Engineer: This site mixes charged side chains with greasy patches across helices and a strand, so a binder has to satisfy polar groups while covering hydrocarbon. The target is an ABM domain-containing protein from Pseudomonadota.

Target sequence: MSEAIAVIATVQARPGLEAEVEAIIRPCVIATRQESGCKLYAVHTDPGHPGRFVFIEQWASREALAAHERQAHFLAMVDAFQTRLQGPLQVQILRELI

Starting nanobody: QVQLVESGGGLVQAGGSLRLSCAASGFTFSDYAMAWFRRAPGKEREFVAAITWEGDITFYTDSVKGRFTISRDHAKNTVSLQMNSLRPEDTAVYYCAAFYGNSFWTRNDLETYWGQGTRVTVSA

Structure prediction before any mutation:
């Protein structure tokens, strides 16, 4: 059985940099959705936590996720995050149960 | 078979320097991002530094920025960590890790390789 994988990634912008972090994320989302292995790539805000962005992702395979992580749009985003986040980027890689 | 072998650990006084090295074999080195993690006594393993597979972008945890430098050598299949201005809180076992792609923040057992670790002790 071929299994897609899911990813939950959470990013916390430093106070005052929320709009800047959103602007960094937006072009990465647009480019990521064109990747052939991308089944879902959506970024959400959390109304109870200003500056928190939650990525909900699905990839056709682990190899597809790895290919995504080599793309210039991904690398540009994570490079720009280095000075703008409060704490480390948090990532969970998940397998579908049901 | 995959191997990551760390070396260069030891005892050093605060303010001193050490250079750690990690020799990689058994996989296509240029397909992997490389990282250093550390585990202090009684604590969980924590991220220290990482370098992309091309070597052009580096990442550091806040407590080591400006003091530690990660580098890689594709000809020798090695990754190094230059540690300057060492502090007692840098005392830990340091682990080399290889991540397929650039997911060095995630836990992914099938495509992540770990070394055995090298001990660094920084005395006051």
């Amino acid at each position: 059985m071929s299994e897609a994988i899911a990813v939950i990634a959470t990013v916390q912008a430093r106070p005052g940099l929320e709009a800047e972090v959103e602007a960094i994320i937006r072009p990465c989302v647009i480019a990521t959705r064109q990747e052939s292995g991308c089944k879902l790539y959506a970024v959400h805000t959390d109304p109870g936590h200003p500056g928190r962005f939650v990525f909900i992702e699905q990839w056709a395979s682990r190899e597809a996720l790895a290919a995504h992580e080599r793309q210039a749009h991904f690398l540009a985003m994570v490079d720009a995050f280095q000075t703008r986040l409060q704490g480390p980027l948090q990532v969970q890689i998940l397998r579908e149960l049901i | 078979q995959v191997q990551l072998v760390e070396s260069g650990g030891g005892l050093v006084q605060a303010g001193g320097s050490l250079r750690l090295s990690c020799a990689a074999s058994g996989f296509t080195f240029s397909d992997y991002a490389m990282a250093w993690f550390r585990r202090a006594p009684g604590k969980e393993r924590e991220f220290v530094a990482a370098i992309t597979w091309e070597g052009d972008i580096t990442f550091y945890t806040d407590s080591v920025k400006g003091r530690f430098t990660i580098s890689r050598d594709h000809a020798k299949n090695t990754v190094s960590l230059q540690m300057n201005s060492l502090r007692p809180e840098d005392t830990a076992v340091y682990y080399c890790a290889a991540f397929y792609g650039n997911s060095f923040w995630t836990r992914n057992d099938l495509e992540t390789y770990w070394g055995q670790g090298t001990r660094v002790t920084v005395s006051a």

Analyst: Every structure and outcome here is computed, and none is measured. Numbering runs sequentially along each chain, without an antibody scheme.

Engineer: Does F59L, in the binder's CDR2, improve recognition of the target?

Analyst: No, predicted recognition worsens. F59 rests against the target's helical V78 and Q82, while leucine cannot be placed reliably. The flat ring probably covers that surface better than a smaller, branched chain.

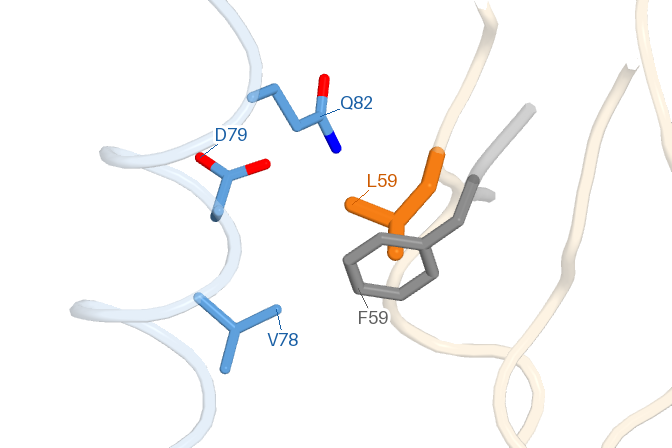
F59L beside target V78, D79 and Q82, with the old side chain gray, the new one orange and target residues blue. The close-ups each come from a single predicted structure, whose polar contacts are dashed; some don't hold up in repeat predictions, and the text doesn't count them.

Engineer: E111W, in CDR3, would impair recognition. True?

Analyst: True, recognition is predicted to suffer. E111 touches target R62 but sits near the like-charged E63. Tryptophan removes that possible repulsion, yet its position is uncertain. Its bulk, or the loss of an acid near R62, may cost more.

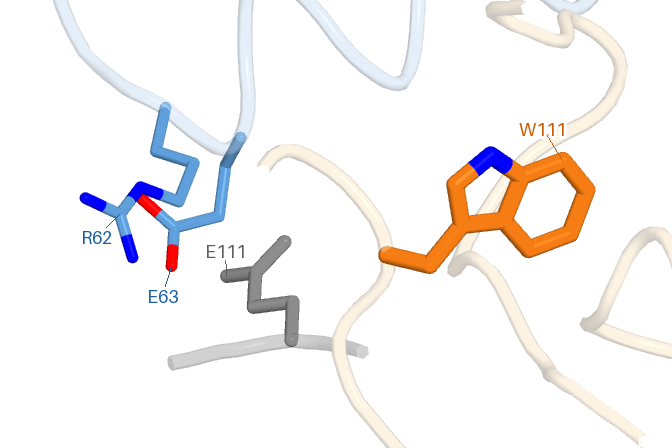
E111W overlaid on the earlier pose, with target R62 and E63.

Engineer: Give me a call on W53Y in CDR2: keep, cut, or indifferent?

Analyst: Cut; modelled binding worsens. W53 lies against target R70, a common pairing of ring and arginine. Tyrosine has no dependable placement, so the cause is unclear.

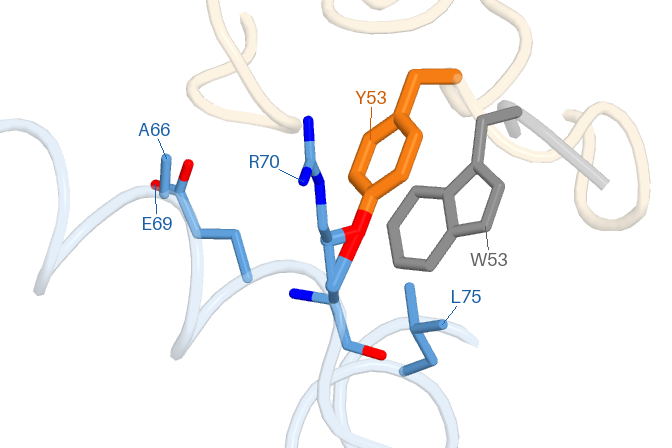
W53Y with target A66, E69, R70 and L75.

Engineer: Determine whether binding rises after T106S in CDR3.

Analyst: Yes, predicted binding rises sharply, and this candidate becomes the running best. Threonine touches V91 on the target's strand, whereas serine, one methyl smaller, touches I93. Binder Y100 gains contact with target R62, D109 forms a salt bridge to it, and E111 loses its packing there. The backbone of binder N102 also gains a hydrogen bond to target E69. Dropping the methyl plausibly lets the whole loop seat better.

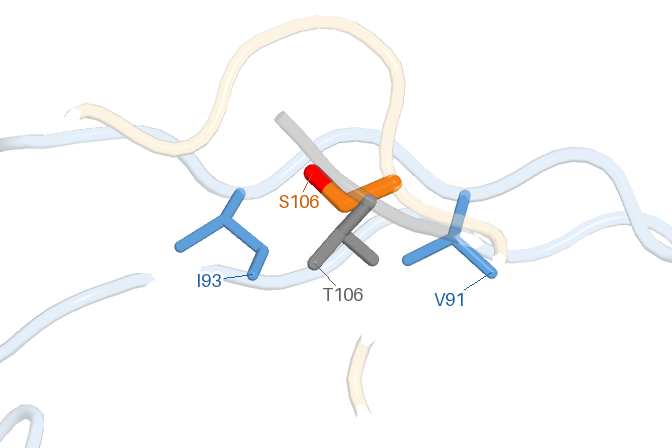
T106S with target V91 and I93.

Engineer: Is binding better after E111Y, or not?

Analyst: Not. It's predicted to be much worse. Binder E111 now only grazes target R62, and tyrosine's position is unresolved. Direct contacts don't explain the drop, though both aromatic swaps here remove a negative charge near that arginine.

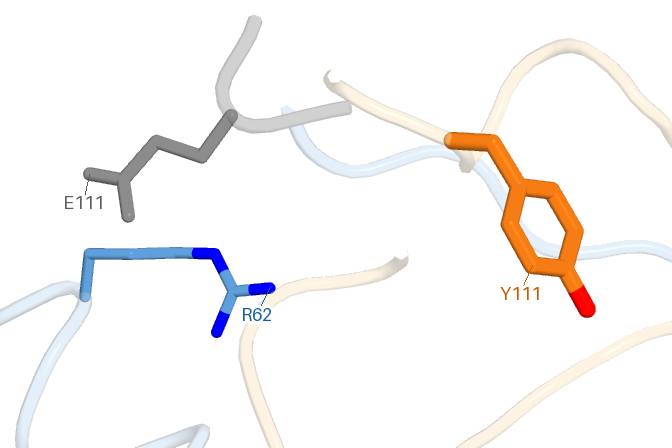
E111Y overlaid on the earlier pose, with target R62.

Engineer: Evaluate W105L in CDR3: better binder, worse binder, or equivalent?

Analyst: About equivalent in the prediction, so W105 stays. Tryptophan spans the target's hydrophobic F74, V78, L89 and V91, while leucine keeps only F74. The pose shifts: binder S106 gains a hydrogen bond to target E69, and binder N108 bonds to the target's R62 backbone and touches L65. Those gains may offset the smaller footprint and the lost links from binder Y100 to R62 and from N102's backbone to E69.

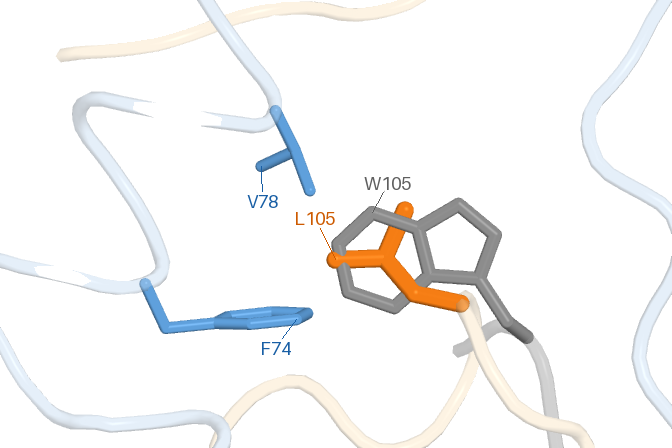
W105L with target F74 and V78, the old binder overlaid on the new pose.

Engineer: Does W53V confer improved recognition?

Analyst: Yes, predicted recognition improves, and the running best now carries W53V with T106S. Valine hardly reaches target R70, which tryptophan leans on, so that packing seems dispensable. The contacts don't explain why valine helps when tyrosine hurts.

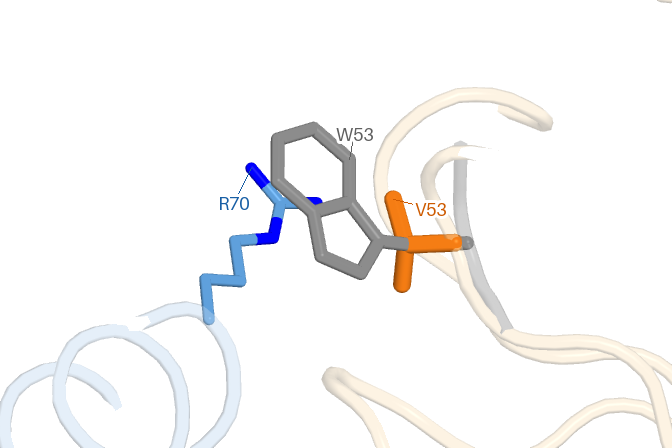
W53V with target R70.

Engineer: Restoring threonine with S106T would impair recognition. True?

Analyst: True, and severely, by the prediction. Both residues touch target V91 and I93. Although binder N102 gains packing against target E69, three hydrogen bonds disappear: binder Y100 to target R62, S103 to E69, and N108 to the I93 backbone. Again, the methyl appears to disturb the surrounding loop.

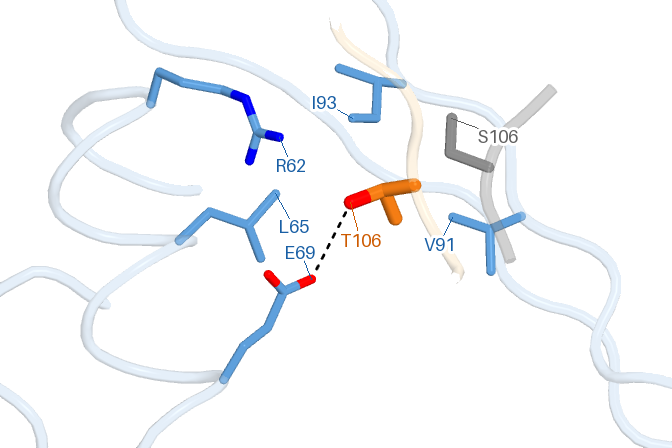
S106T with target R62, L65, E69, V91 and I93.

Engineer: Your call on W105L, now alongside V53: keep, cut, or indifferent?

Analyst: Indifferent; modelled binding is about flat, and the swap isn't carried forward. Leucine again retains only target F74, and the binder shifts. Its N102 and S106 gain contacts with target E69, and its N108 bonds to the R62 backbone. Meanwhile, binder D31 loses its salt bridge to target R70, and Y100 lets go of R62. It looks like another even trade.

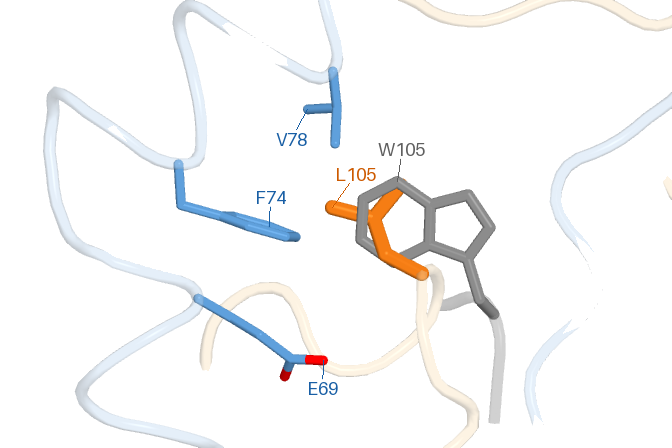
W105L with target E69, F74 and V78, the old binder overlaid on the new pose.

Engineer: Determine whether binding rises after D109N in CDR3.

Analyst: No, it's predicted to fall. D109 forms a salt bridge with target R62 and rests on I93, whereas asparagine only brushes both. The two are nearly the same size, which points to the charge as what matters.

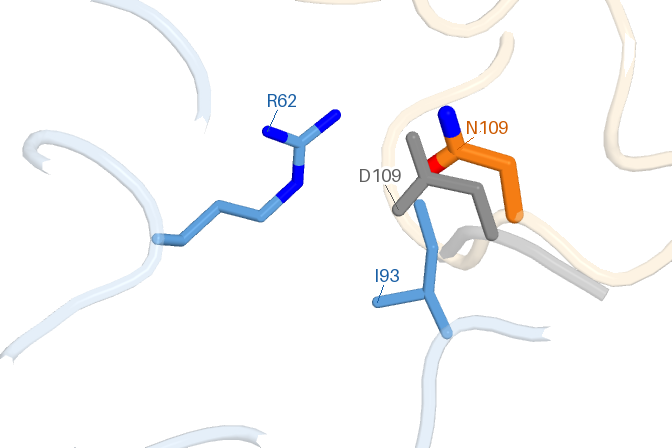
D109N with target R62 and I93.

Engineer: Is binding better after S106R, or not?

Analyst: Not. It's expected to be far worse. Arginine keeps serine's contacts with target V91 and I93 and adds a salt bridge to E69. But the pose moves, bringing binder W105 against E69 and breaking hydrogen bonds from binder Y100 and S103 to target R62, and from N102 to E69. As with threonine, extra bulk here seems to disrupt the network.

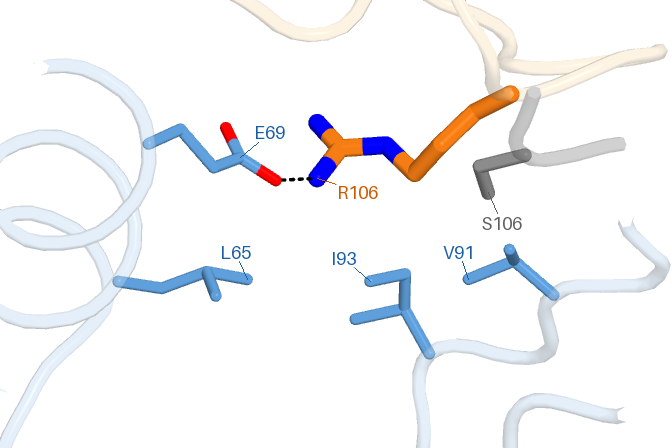
S106R with target L65, E69, V91 and I93.

Engineer: Evaluate N108F in CDR3: better, worse, or equivalent?

Analyst: A worse binder, as modelled. N108 lies against target Q92 and hydrogen-bonds to the I93 backbone. Phenylalanine's side chain cannot make that bond, and it merely skims I93.

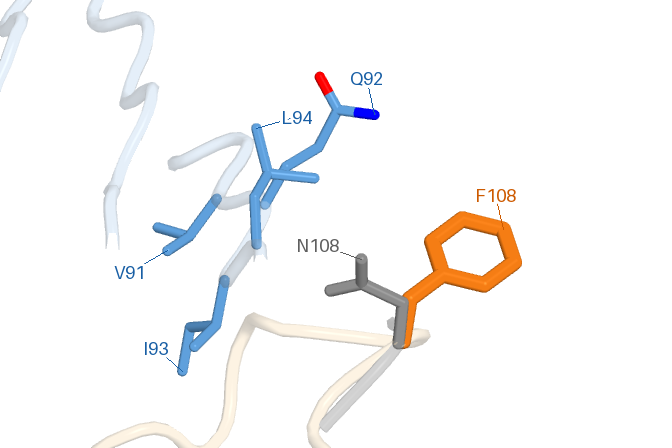
N108F with target V91, Q92, I93 and L94.

Engineer: Does N108H improve recognition?

Analyst: No, predicted recognition worsens greatly. Histidine also gives up target Q92 and the backbone bond, scarcely meeting I93. Polarity alone seems insufficient, and the strand probably suits the reach and geometry of a small amide.

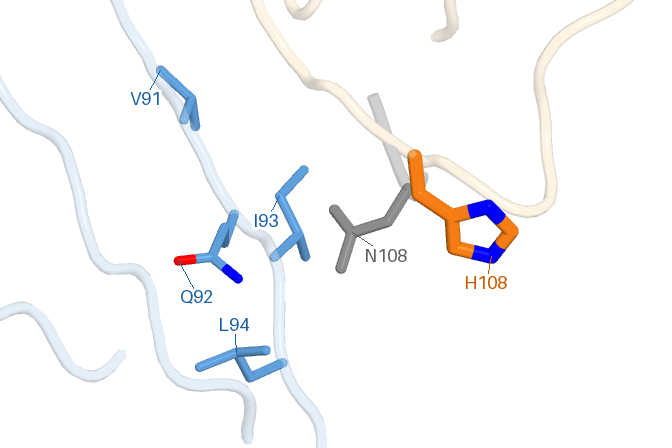
N108H with target V91, Q92, I93 and L94.

Engineer: F59Y would impair recognition. True?

Analyst: True, the computed loss is large. Phenylalanine covers target V78 and Q82, but tyrosine only grazes Q82, and the backbone of binder T58 loses its hydrogen bond to that residue. The added hydroxyl may not fit, displacing this stretch of CDR2.

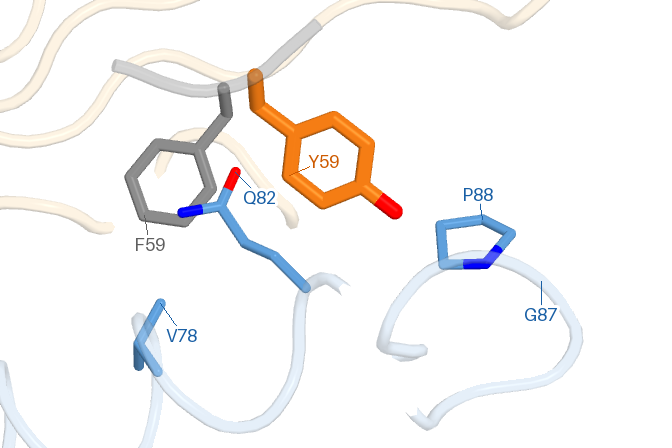
F59Y with target V78, Q82, G87 and P88.

Engineer: Give me a call on F59N: keep, cut, or indifferent?

Analyst: Cut; predicted binding is far weaker. The ring against target V78 and Q82 gives way to a small polar group with no reliable position. Together with leucine and tyrosine, this suggests a preference for a wholly nonpolar ring.

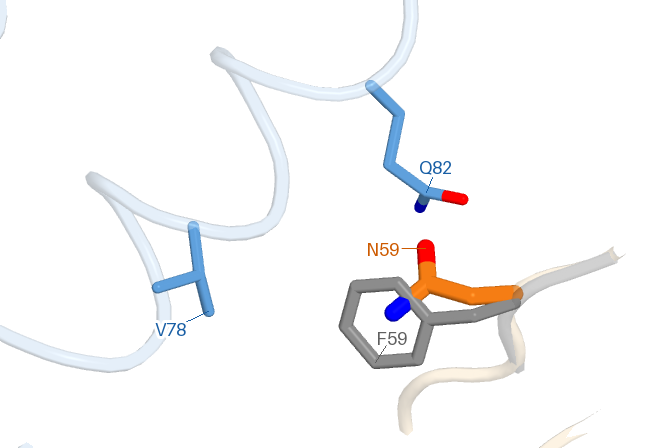
F59N overlaid on the earlier pose, with target V78 and Q82.

Engineer: Determine whether binding rises after N102S in CDR3.

Analyst: No, it falls steeply in the prediction. N102 holds target E69 reciprocally: its backbone bonds to E69, and its side chain bonds to E69's backbone. Serine may be too short to do the same, though its placement is uncertain.

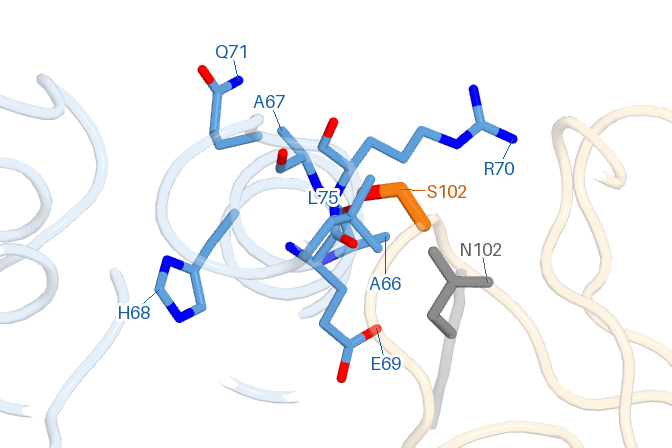
N102S overlaid on the earlier pose, with target E69 and neighbours including A66, R70 and L75.

Engineer: Which candidate is best overall?

Analyst: The one carrying W53V and T106S. It is predicted to bind far better than the start, with moderate confidence in the interface.

Final sequence: QVQLVESGGGLVQAGGSLRLSCAASGFTFSDYAMAWFRRAPGKEREFVAAITVEGDITFYTDSVKGRFTISRDHAKNTVSLQMNSLRPEDTAVYYCAAFYGNSFWSRNDLETYWGQGTRVTVSA

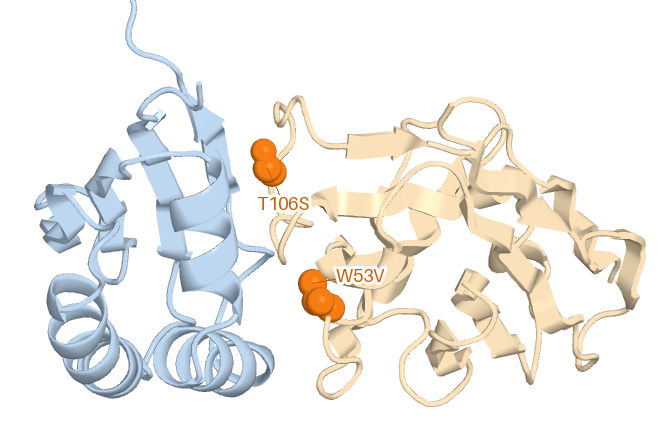
The final complex, target pale blue and binder pale orange, with the side chains changed by W53V and T106S as orange spheres.

Engineer: So what does this target want from a binder?

Analyst: The predictions favor a precise polar network from CDR3. Target R62 takes an acid at binder position 109 and hydrogen bonds from Y100 and S103, while target E69 pairs with N102 and S103. A small amide at binder 108 meets the strand backbone, and a compact serine at 106 appears to let these bonds coexist.

Nearby, they favor phenylalanine at binder 59 against target V78 and Q82, and valine over either aromatic tried at 53. Binder W105 covers the hydrophobic patch, although leucine does about as well in a shifted pose. Binder D31, I57 and T58 also make contacts but, like Y100 and S103, are untested by swaps.

The predictions argue against enlarging 106, neutralizing 109, shortening 102, adding polarity at 59, or putting rings at 108 or 111. They also favor judging each swap across the whole loop, since even a new salt bridge can come with a poorer design.